Mutating a helical minibinder against recombinase NinB

The surface of recombinase NinB covered by this 76-residue minibinder consisted of a helix and its neighbouring loops. It offered proline rings and aliphatic side chains to pack against, with charged and polar groups set among them.

Target sequence: MKIGVAEILKKASEIKDDAARVEWLRVNSNPTVHTILRYAYDPKIVWQLPEGAPPYKPNDLVDQQHRLYTELRKLYLFVEGGNPNLKPLRREQLFIELLEVVDPEDAKLLLAVKEKTIPYPGITKQVVQKAFPGLV

Starting binder sequence: GEEEEDEEEEAELGAEFKELEARFAARESDNPAFIEYLKARYLGFEAEAETSGPAERKKYRSYQREALEMIRELLQ

Co-folded model of the target and the binder:
């Protein structure tokens, strides 16, 4: 069973020593985590969704941490340059659907990433740059 | 001309919005939270259109129309 992206980042945040936190991220990350961090911190990636949280019903099914990994390929729909034929409100609807199918903690992470932030103390752009040189 | 066409479009959108609001109020719907969200987005686009120049105003009118199309689909 894959550990959810939000859980990985939260566990890293709980490590207080900066060097240990960076090393933990290096060992426990994967390509999906890297993509989420890029979408949060890469200034070339510009989200095309309104500020704030749209109405969504958190997924109440158990064992859904794998869902963001399988849904990651849809993330491009929500940023500039993604799909020029996608109308704004349809893009918002698709984002709501994404929030509803992933694990609730991953949904909260996606909401923060849309606002260009990671919602865990200490998972800063600087920490990410140390852990993954050239990523952001 | 351009202002007269916009005034006609604004009136048409407003009439449809009132119609759809009445339908929403009169019956149960499958996704009322999302319909309320679309109503709010429609009104936000309306406010943006009122303070925009002609080119941007046309853009916001098209977003208002998108909102109404989606509300109508959800109410069918």
């Amino acid at each position: 069973m894959k550990i959810g992206v939000a859980e990985i980042l939260k566990k890293a945040s709980e490590i207080k020593d900066d060097a240990a936190r960076v090393e933990w991220l290096r060992v426990n990350s994967n390509p999906t985590v890297h993509t989420i961090l890029r979408y949060a911190y890469d200034p070339k990636i510009v989200w095309q969704l309104p500020e704030g949280a749209p109405p969504y019903k958190p997924n109440d099914l158990v064992d859904q941490q794998h869902r963001l990994y399988t849904e990651l390929r849809k993330l491009y729909l929500f940023v500039e340059g993604g799909n020029p034929n996608l109308k704004p409100l349809r893009r918002e609807q698709l984002f709501i659907e994404l929030l509803e199918v992933v694990d609730p903690e991953d949904a909260k992470l996606l909401l923060a990433v849309k606002e260009k932030t990671i919602p865990y103390p200490g998972i800063t752009k600087q920490v990410v740059q140390k852990a993954f040189p050239g990523l952001v | 001309g351009e202002e007269e066409e916009d005034e006609e479009e604004e009136a048409e959108l407003g009439a449809e919005f009132k119609e759809l609001e009445a339908r929403f109020a009169a019956r149960e719907s499958d996704n009322p939270a999302f319909i309320e969200y679309l109503k709010a987005r429609y009104l936000g686009f309306e406010a943006e259109a009122e303070t925009s120049g002609p080119a941007e105003r046309k853009k916001y009118r098209s977003y208002q129309r998108e909102a109404l199309e989606m509300i109508r689909e959800l109410l069918q």

Every structure and binding outcome described here came from prediction, and nothing was measured.

The binder initially met NinB with its second and third helices. From the second, Phe34, Tyr37, Leu38, Arg41 and Phe45 spanned the target's loop prolines and its helix around Leu89 and Glu92. From the third, Tyr63, Glu66 and Met70 lay along the target between Lys87 and Gln93. Each new design was made from, and compared with, the working design, meaning the best one so far.

With E2G, predicted affinity was essentially unchanged. Position 2 lay at the start of the binder's first helix, and neither glutamate nor glycine made lasting contact with NinB there. The starting sequence remained the working design.

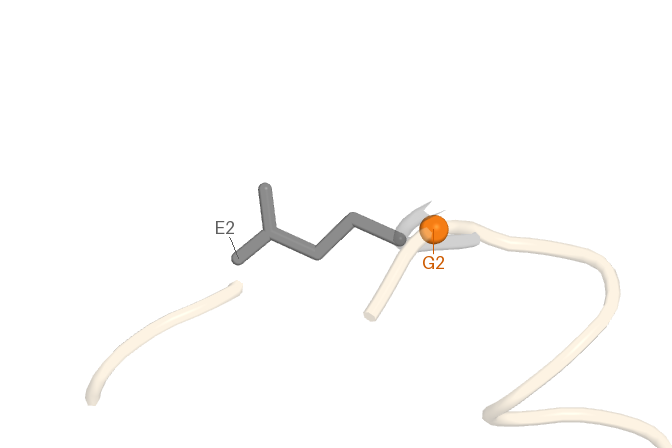
E2G is shown with no target residue near enough to draw; in close-ups the old side chain is gray, the new one orange and target residues blue. Dashes in these pictures mark polar contacts in a single prediction; some don't hold up in repeat predictions, and the text doesn't count them.

The L38N/R41M/F45Y design was expected to be a far weaker binder. All three original side chains had rested against the target's Leu89, and Arg41 had also touched its Pro50 and formed a salt bridge with its Glu92. The mutant could not be placed reliably on NinB. Losing a charge pair while making a hydrophobic patch more polar was a plausible cause, but no single mutation could be blamed.

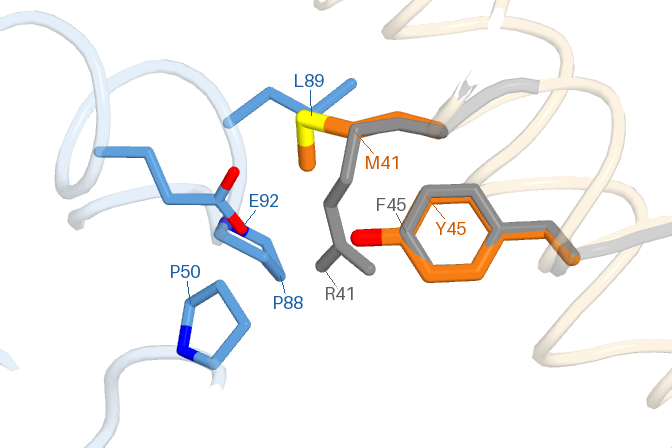
R41M/F45Y, overlaid on the earlier pose, with target Pro50, Pro88, Leu89 and Glu92.

L38W, in the second helix, sharply decreased predicted affinity. The tryptophan kept leucine's contact with target Leu89 and reached Glu92 as well, but its neighbours rearranged. Binder Phe34 left target Gln93 and met Pro55 and Tyr56, binder Arg41 came off Leu89, and binder Glu66 lost its hydrogen bond to the backbone of target Arg90. The bulky indole probably gained its own contacts at the expense of those around it.

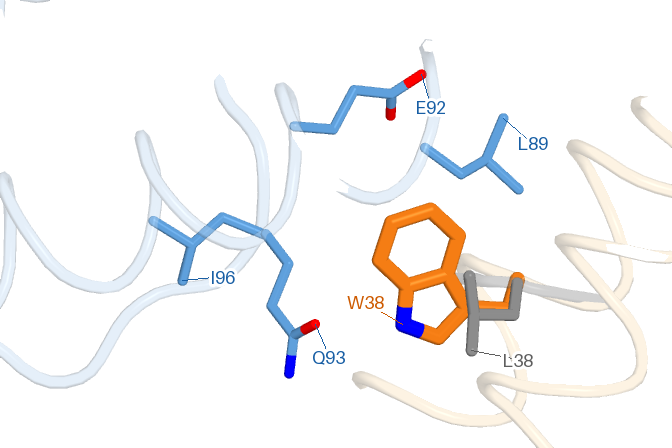
L38W with target Leu89, Glu92, Gln93 and Ile96.

After Y37V/A67M/E69S, the modelled interaction got much weaker. Binder Tyr37 had lain against the target's Pro54 and Pro55 and hydrogen-bonded to Glu92, whereas binder Ala67 and Glu69 had only grazed NinB. No dependable bound arrangement emerged. The tyrosine was the likeliest loss to matter, although this combination could not establish that.

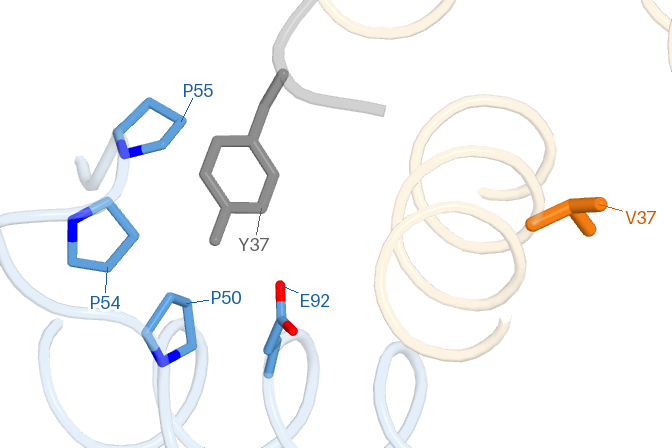
Y37V, overlaid on the earlier pose, with target Pro50, Pro54, Pro55 and Glu92.

Y37V on its own produced a large decrease in predicted affinity. The binder's position was again uncertain, so this mutation was damaging without the other two. Valine has neither a broad ring to lay against prolines nor a hydroxyl to offer a carboxylate, and its branching near the backbone suits helices poorly. Any of these could have contributed.

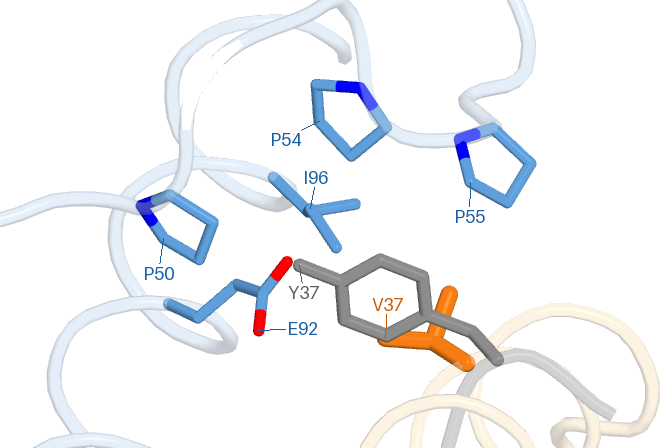
Y37V with target Pro50, Pro54, Pro55, Glu92 and Ile96.

Y37L/R41Q was expected to make a much weaker binder. The complex took a different arrangement, with binder Leu37 against target Arg38, Tyr39 and Ile45, and binder Gln41 against target Arg73. The side chains that had engaged NinB's Glu92 and loop prolines were gone, which suggested that they had helped determine where the binder sat. Finding new contacts elsewhere did not compensate.

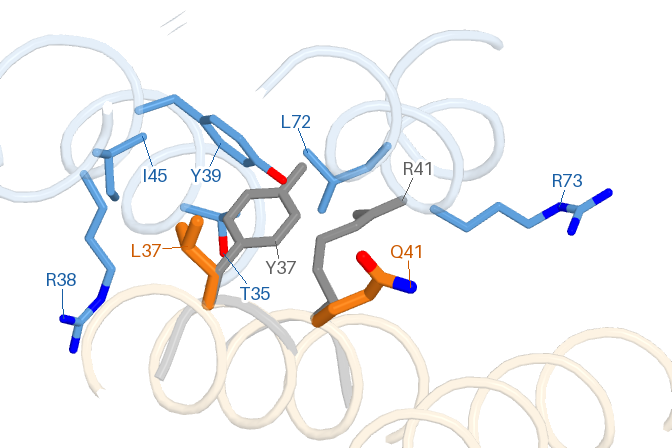
Y37L/R41Q, with the old binder overlaid on the new pose, near target Arg38, Tyr39, Ile45 and Arg73.

R41K made the modelled interaction far weaker. Lysine preserved the salt bridge to target Glu92 and the packing against Leu89, but missed Pro50. Nearby, binder Tyr37 lost touch with target Pro54, and binder Leu38 with target Leu89. Positive charge was therefore not enough. Arginine's longer reach and flat guanidinium group probably helped seat this part of the helix.

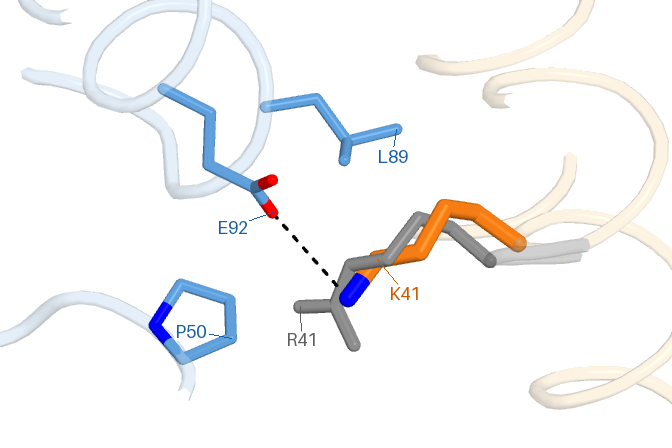
R41K with target Pro50, Leu89 and Glu92.

With E66M/M70W in the third helix, predicted affinity decreased. Binder Glu66 had accepted hydrogen bonds from the backbone of target Leu89 and Arg90, while methionine could only pack against those residues. Trp70 touched the same target residues as Met70, Leu89 and Gln93. The second helix gained some packing, though its Phe34 left Gln93. The cost could have come from the missing carboxylate, the added bulk or both.

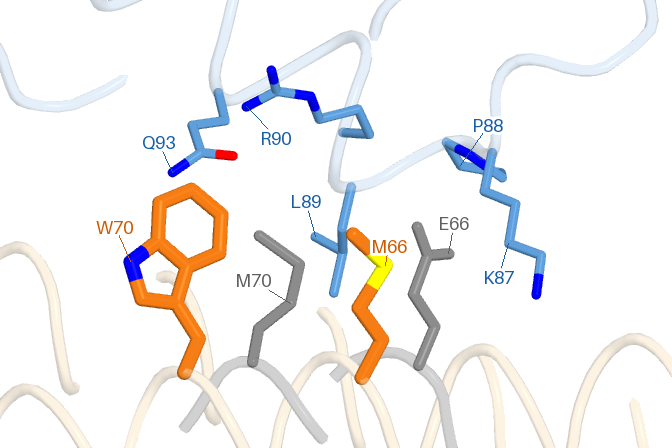
E66M/M70W with target Lys87, Pro88, Leu89, Arg90 and Gln93.

The design carrying P32A/E50A/Y63D was expected to be a weaker binder. Binder positions 32 and 50 had no persistent contact with NinB before or after. Tyr63 had packed against target Pro88, whereas Asp63 only brushed Pro88 and Leu89, and binder Glu66 lost its hydrogen bonds to the target backbone. The visible changes clustered around position 63, but indirect effects of the alanines could not be excluded.

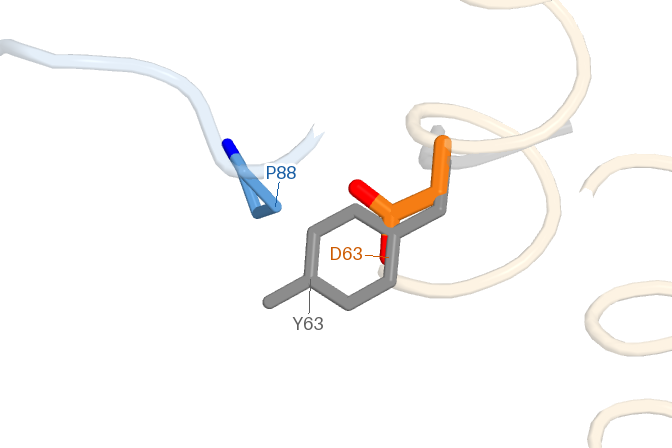
Y63D beside target Pro88.

F34W/R41Y/E66I decreased predicted affinity steeply. It enlarged the ring that had rested on target Gln93 and Ile96, removed the positive partner of Glu92, and took away the carboxylate that had bonded to the target backbone. With no trustworthy model of the resulting complex, these effects could not be separated.

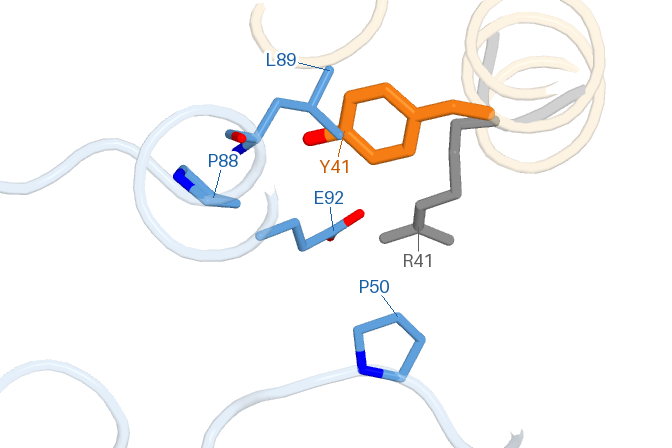
R41Y, overlaid on the earlier pose, with target Pro50, Pro88, Leu89 and Glu92.

For Y63F/A67S, the modelled interaction got much weaker. Binder Tyr63 had leaned on target Pro88 and Ala67 had lightly touched target Leu89, but the mutant had no reliable placement. The chemical changes were modest, a hydroxyl removed at one site and added at another, and the earlier contacts did not explain so large an effect.

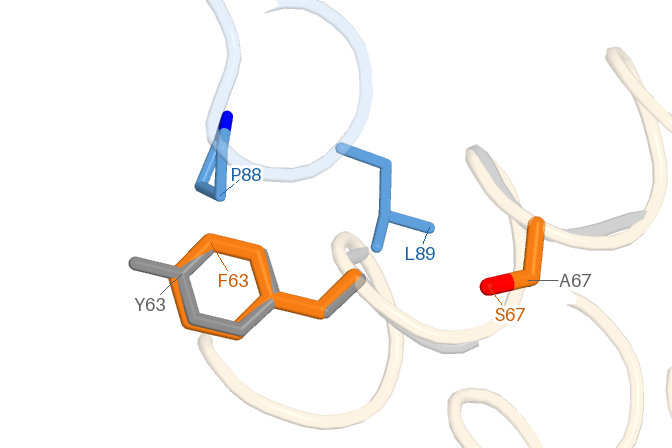
Y63F/A67S, overlaid on the earlier pose, with target Pro88 and Leu89.

With A40G/G44D/Y63D, predicted affinity increased, and this became the working design. Binder positions 40 and 44 made no sustained contact with NinB in either form, while Asp63 packed against target Pro88 as tyrosine had. Binder Arg41 added packing against target Glu92, and binder Glu66 exchanged its backbone hydrogen bonds for a salt bridge with target Lys87. Those changes may have supplied the gain. Y63D had also appeared in a design predicted to be weaker, so the accompanying mutations evidently mattered, and none could be credited alone.

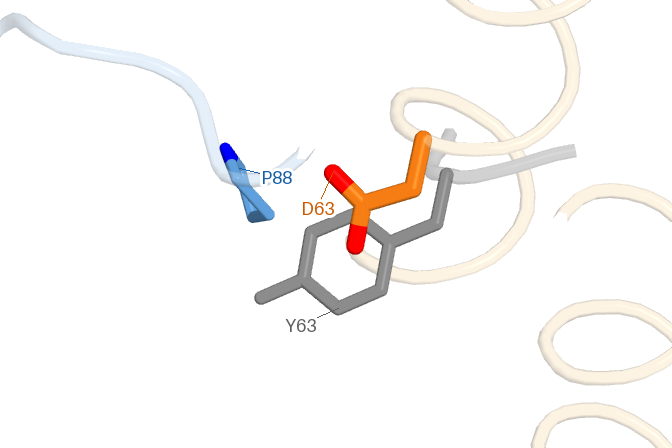
Y63D with target Pro88.

E66K, made on this new background, was expected to give a far weaker binder. It replaced the glutamate paired with target Lys87 with another positive residue, and the binder no longer had a well-defined position. Turning an attraction into a repulsion was the simplest explanation.

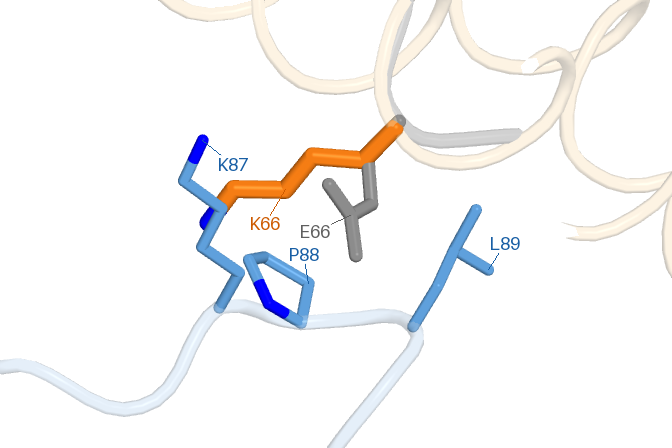
E66K, overlaid on the earlier pose, with target Lys87, Pro88 and Leu89.

F34L made the modelled interaction stronger and was carried forward. Phenylalanine had packed against target Gln93 and Ile96, whereas leucine only skimmed Pro55 and Ile96. Binder Glu66 also lost its packing and salt bridge with target Lys87. These contacts did not account for the improvement, although a smaller side chain might have let the helix settle more comfortably.

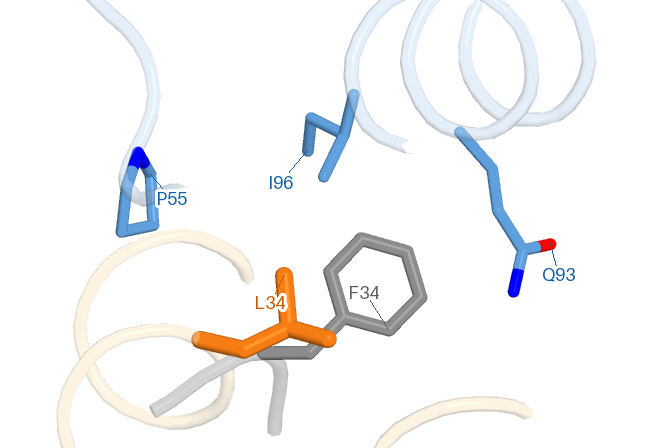
F34L with target Pro55, Gln93 and Ile96.

The L38K/E66D design was expected to be a stronger binder, and it took over as the working design. Binder Leu38 had by then kept only marginal contact with target Leu89, and the lysine replacing it hydrogen-bonded to Gln93. At binder position 66, glutamate's packing against Leu89 gave way to a salt bridge from aspartate to target Lys87. Each new side chain found a suitable polar partner, so either or both could have helped.

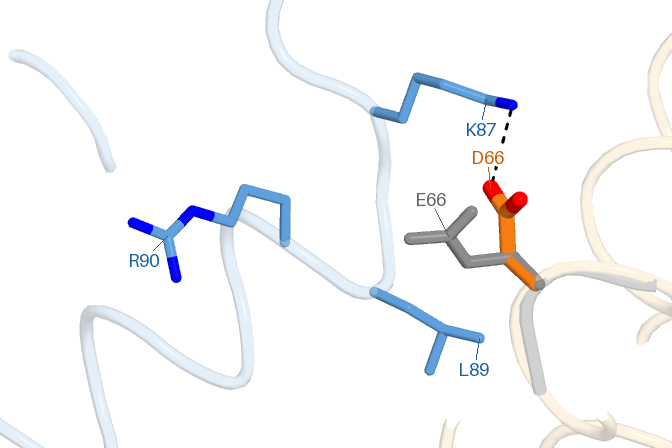
E66D with target Lys87, Leu89 and Arg90.

Following F45Y, predicted affinity decreased. In the working design, Phe45 had covered the target's Pro88 and Leu89, but tyrosine retained only Leu89. The added hydroxyl was presumably awkward on this nonpolar surface, where it took up room without gaining a hydrogen bond to NinB.

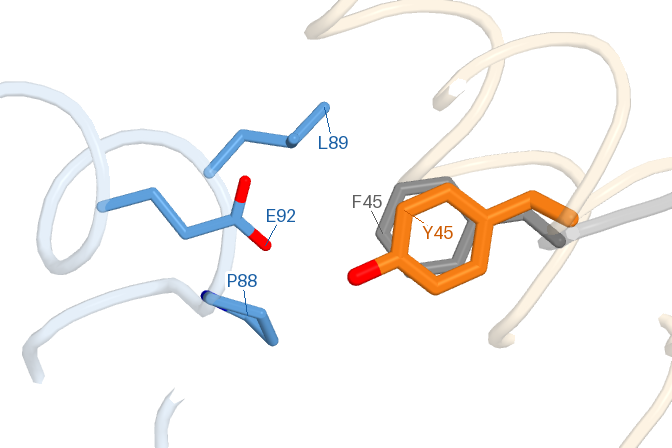
F45Y with target Pro88, Leu89 and Glu92.

F45H/S62K left the modelled interaction far weaker. His45 lost phenylalanine's hold on target Pro88 and Leu89, and Lys62 lost the hydrogen bond that serine had made to target Lys87. The binder shifted, its Leu34 settling against target Pro55 and Ile96 and its Lys38 leaving Gln93 to pair with Glu92. Binder Tyr37 no longer bonded to Glu92, and Arg41 came away from Leu89. A more polar ring on the hydrophobic patch and a positive charge near Lys87 were both plausible causes.

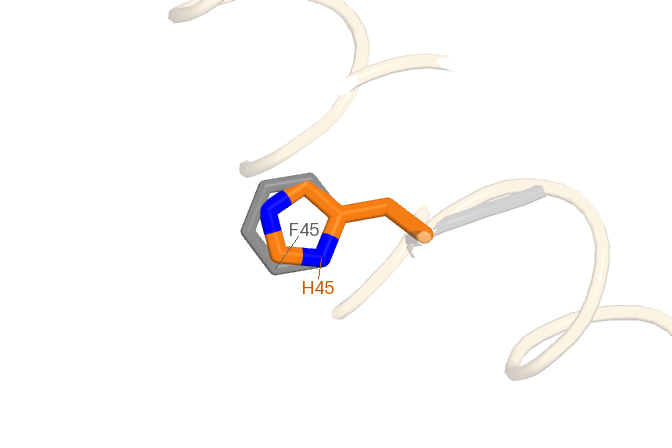
F45H, with the old binder overlaid on the new pose and no target residue near enough to draw.

Y37I was expected to yield a weaker binder. Where tyrosine had engaged the target's Pro54, Pro55 and Glu92, isoleucine lay against its Tyr76, Gly81 and Gly82 in a differently arranged complex. Together with the valine and leucine designs, this suggested that hydrophobicity alone could not hold binder position 37 on the proline loop.

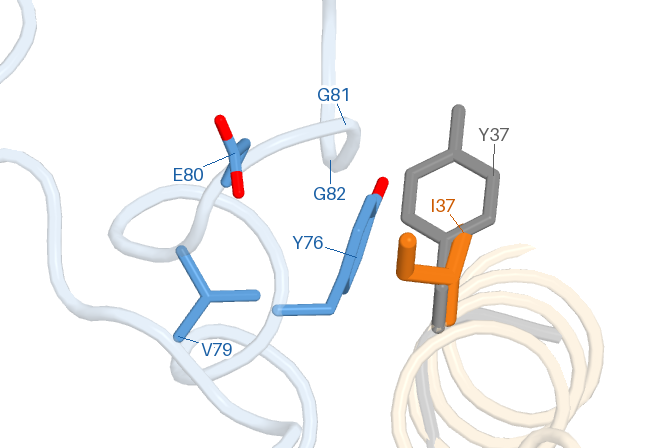
Y37I, with the old binder overlaid on the new pose, near target Tyr76, Gly81 and Gly82.

The best design overall was the one reached with L38K/E66D, carrying F34L/L38K/A40G/G44D/Y63D/E66D in total. It was expected to be a far stronger binder than the starting design, and its interface was predicted with confidence.

Final binder sequence: GEEEEDEEEEAELGAEFKELEARFAARESDNPALIEYKKGRYLDFEAEAETSGPAERKKYRSDQRDALEMIRELLQ

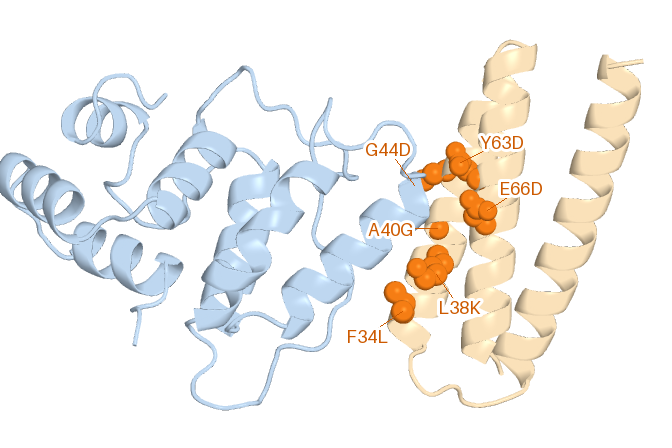
The whole final complex, with the target pale blue, the binder pale orange and side chains that differ from the start as orange spheres.

Taken together, the predictions favored a binder anchored by Tyr37 and Arg41, which each combined packing on NinB's loop prolines with a polar bond to its Glu92. They also favored nonpolar cover for the target's Pro88 and Leu89, supplied by Phe45, with Met70 also resting on Leu89. Near target Lys87, the preferred design offered an acid at position 66 and a hydrogen-bonding serine at 62, while its Asp63 lay against Pro88. Leucine was preferred to phenylalanine at binder position 34, and Lys38 offered a hydrogen bond to target Gln93, although Lys38, Asp63 and Asp66 were only tested alongside other mutations.

The predictions disfavored aliphatic replacements for the binder's Tyr37, even a change as conservative as lysine for Arg41, tryptophan at 38, a more polar ring at 45, and positive charge facing NinB's Lys87.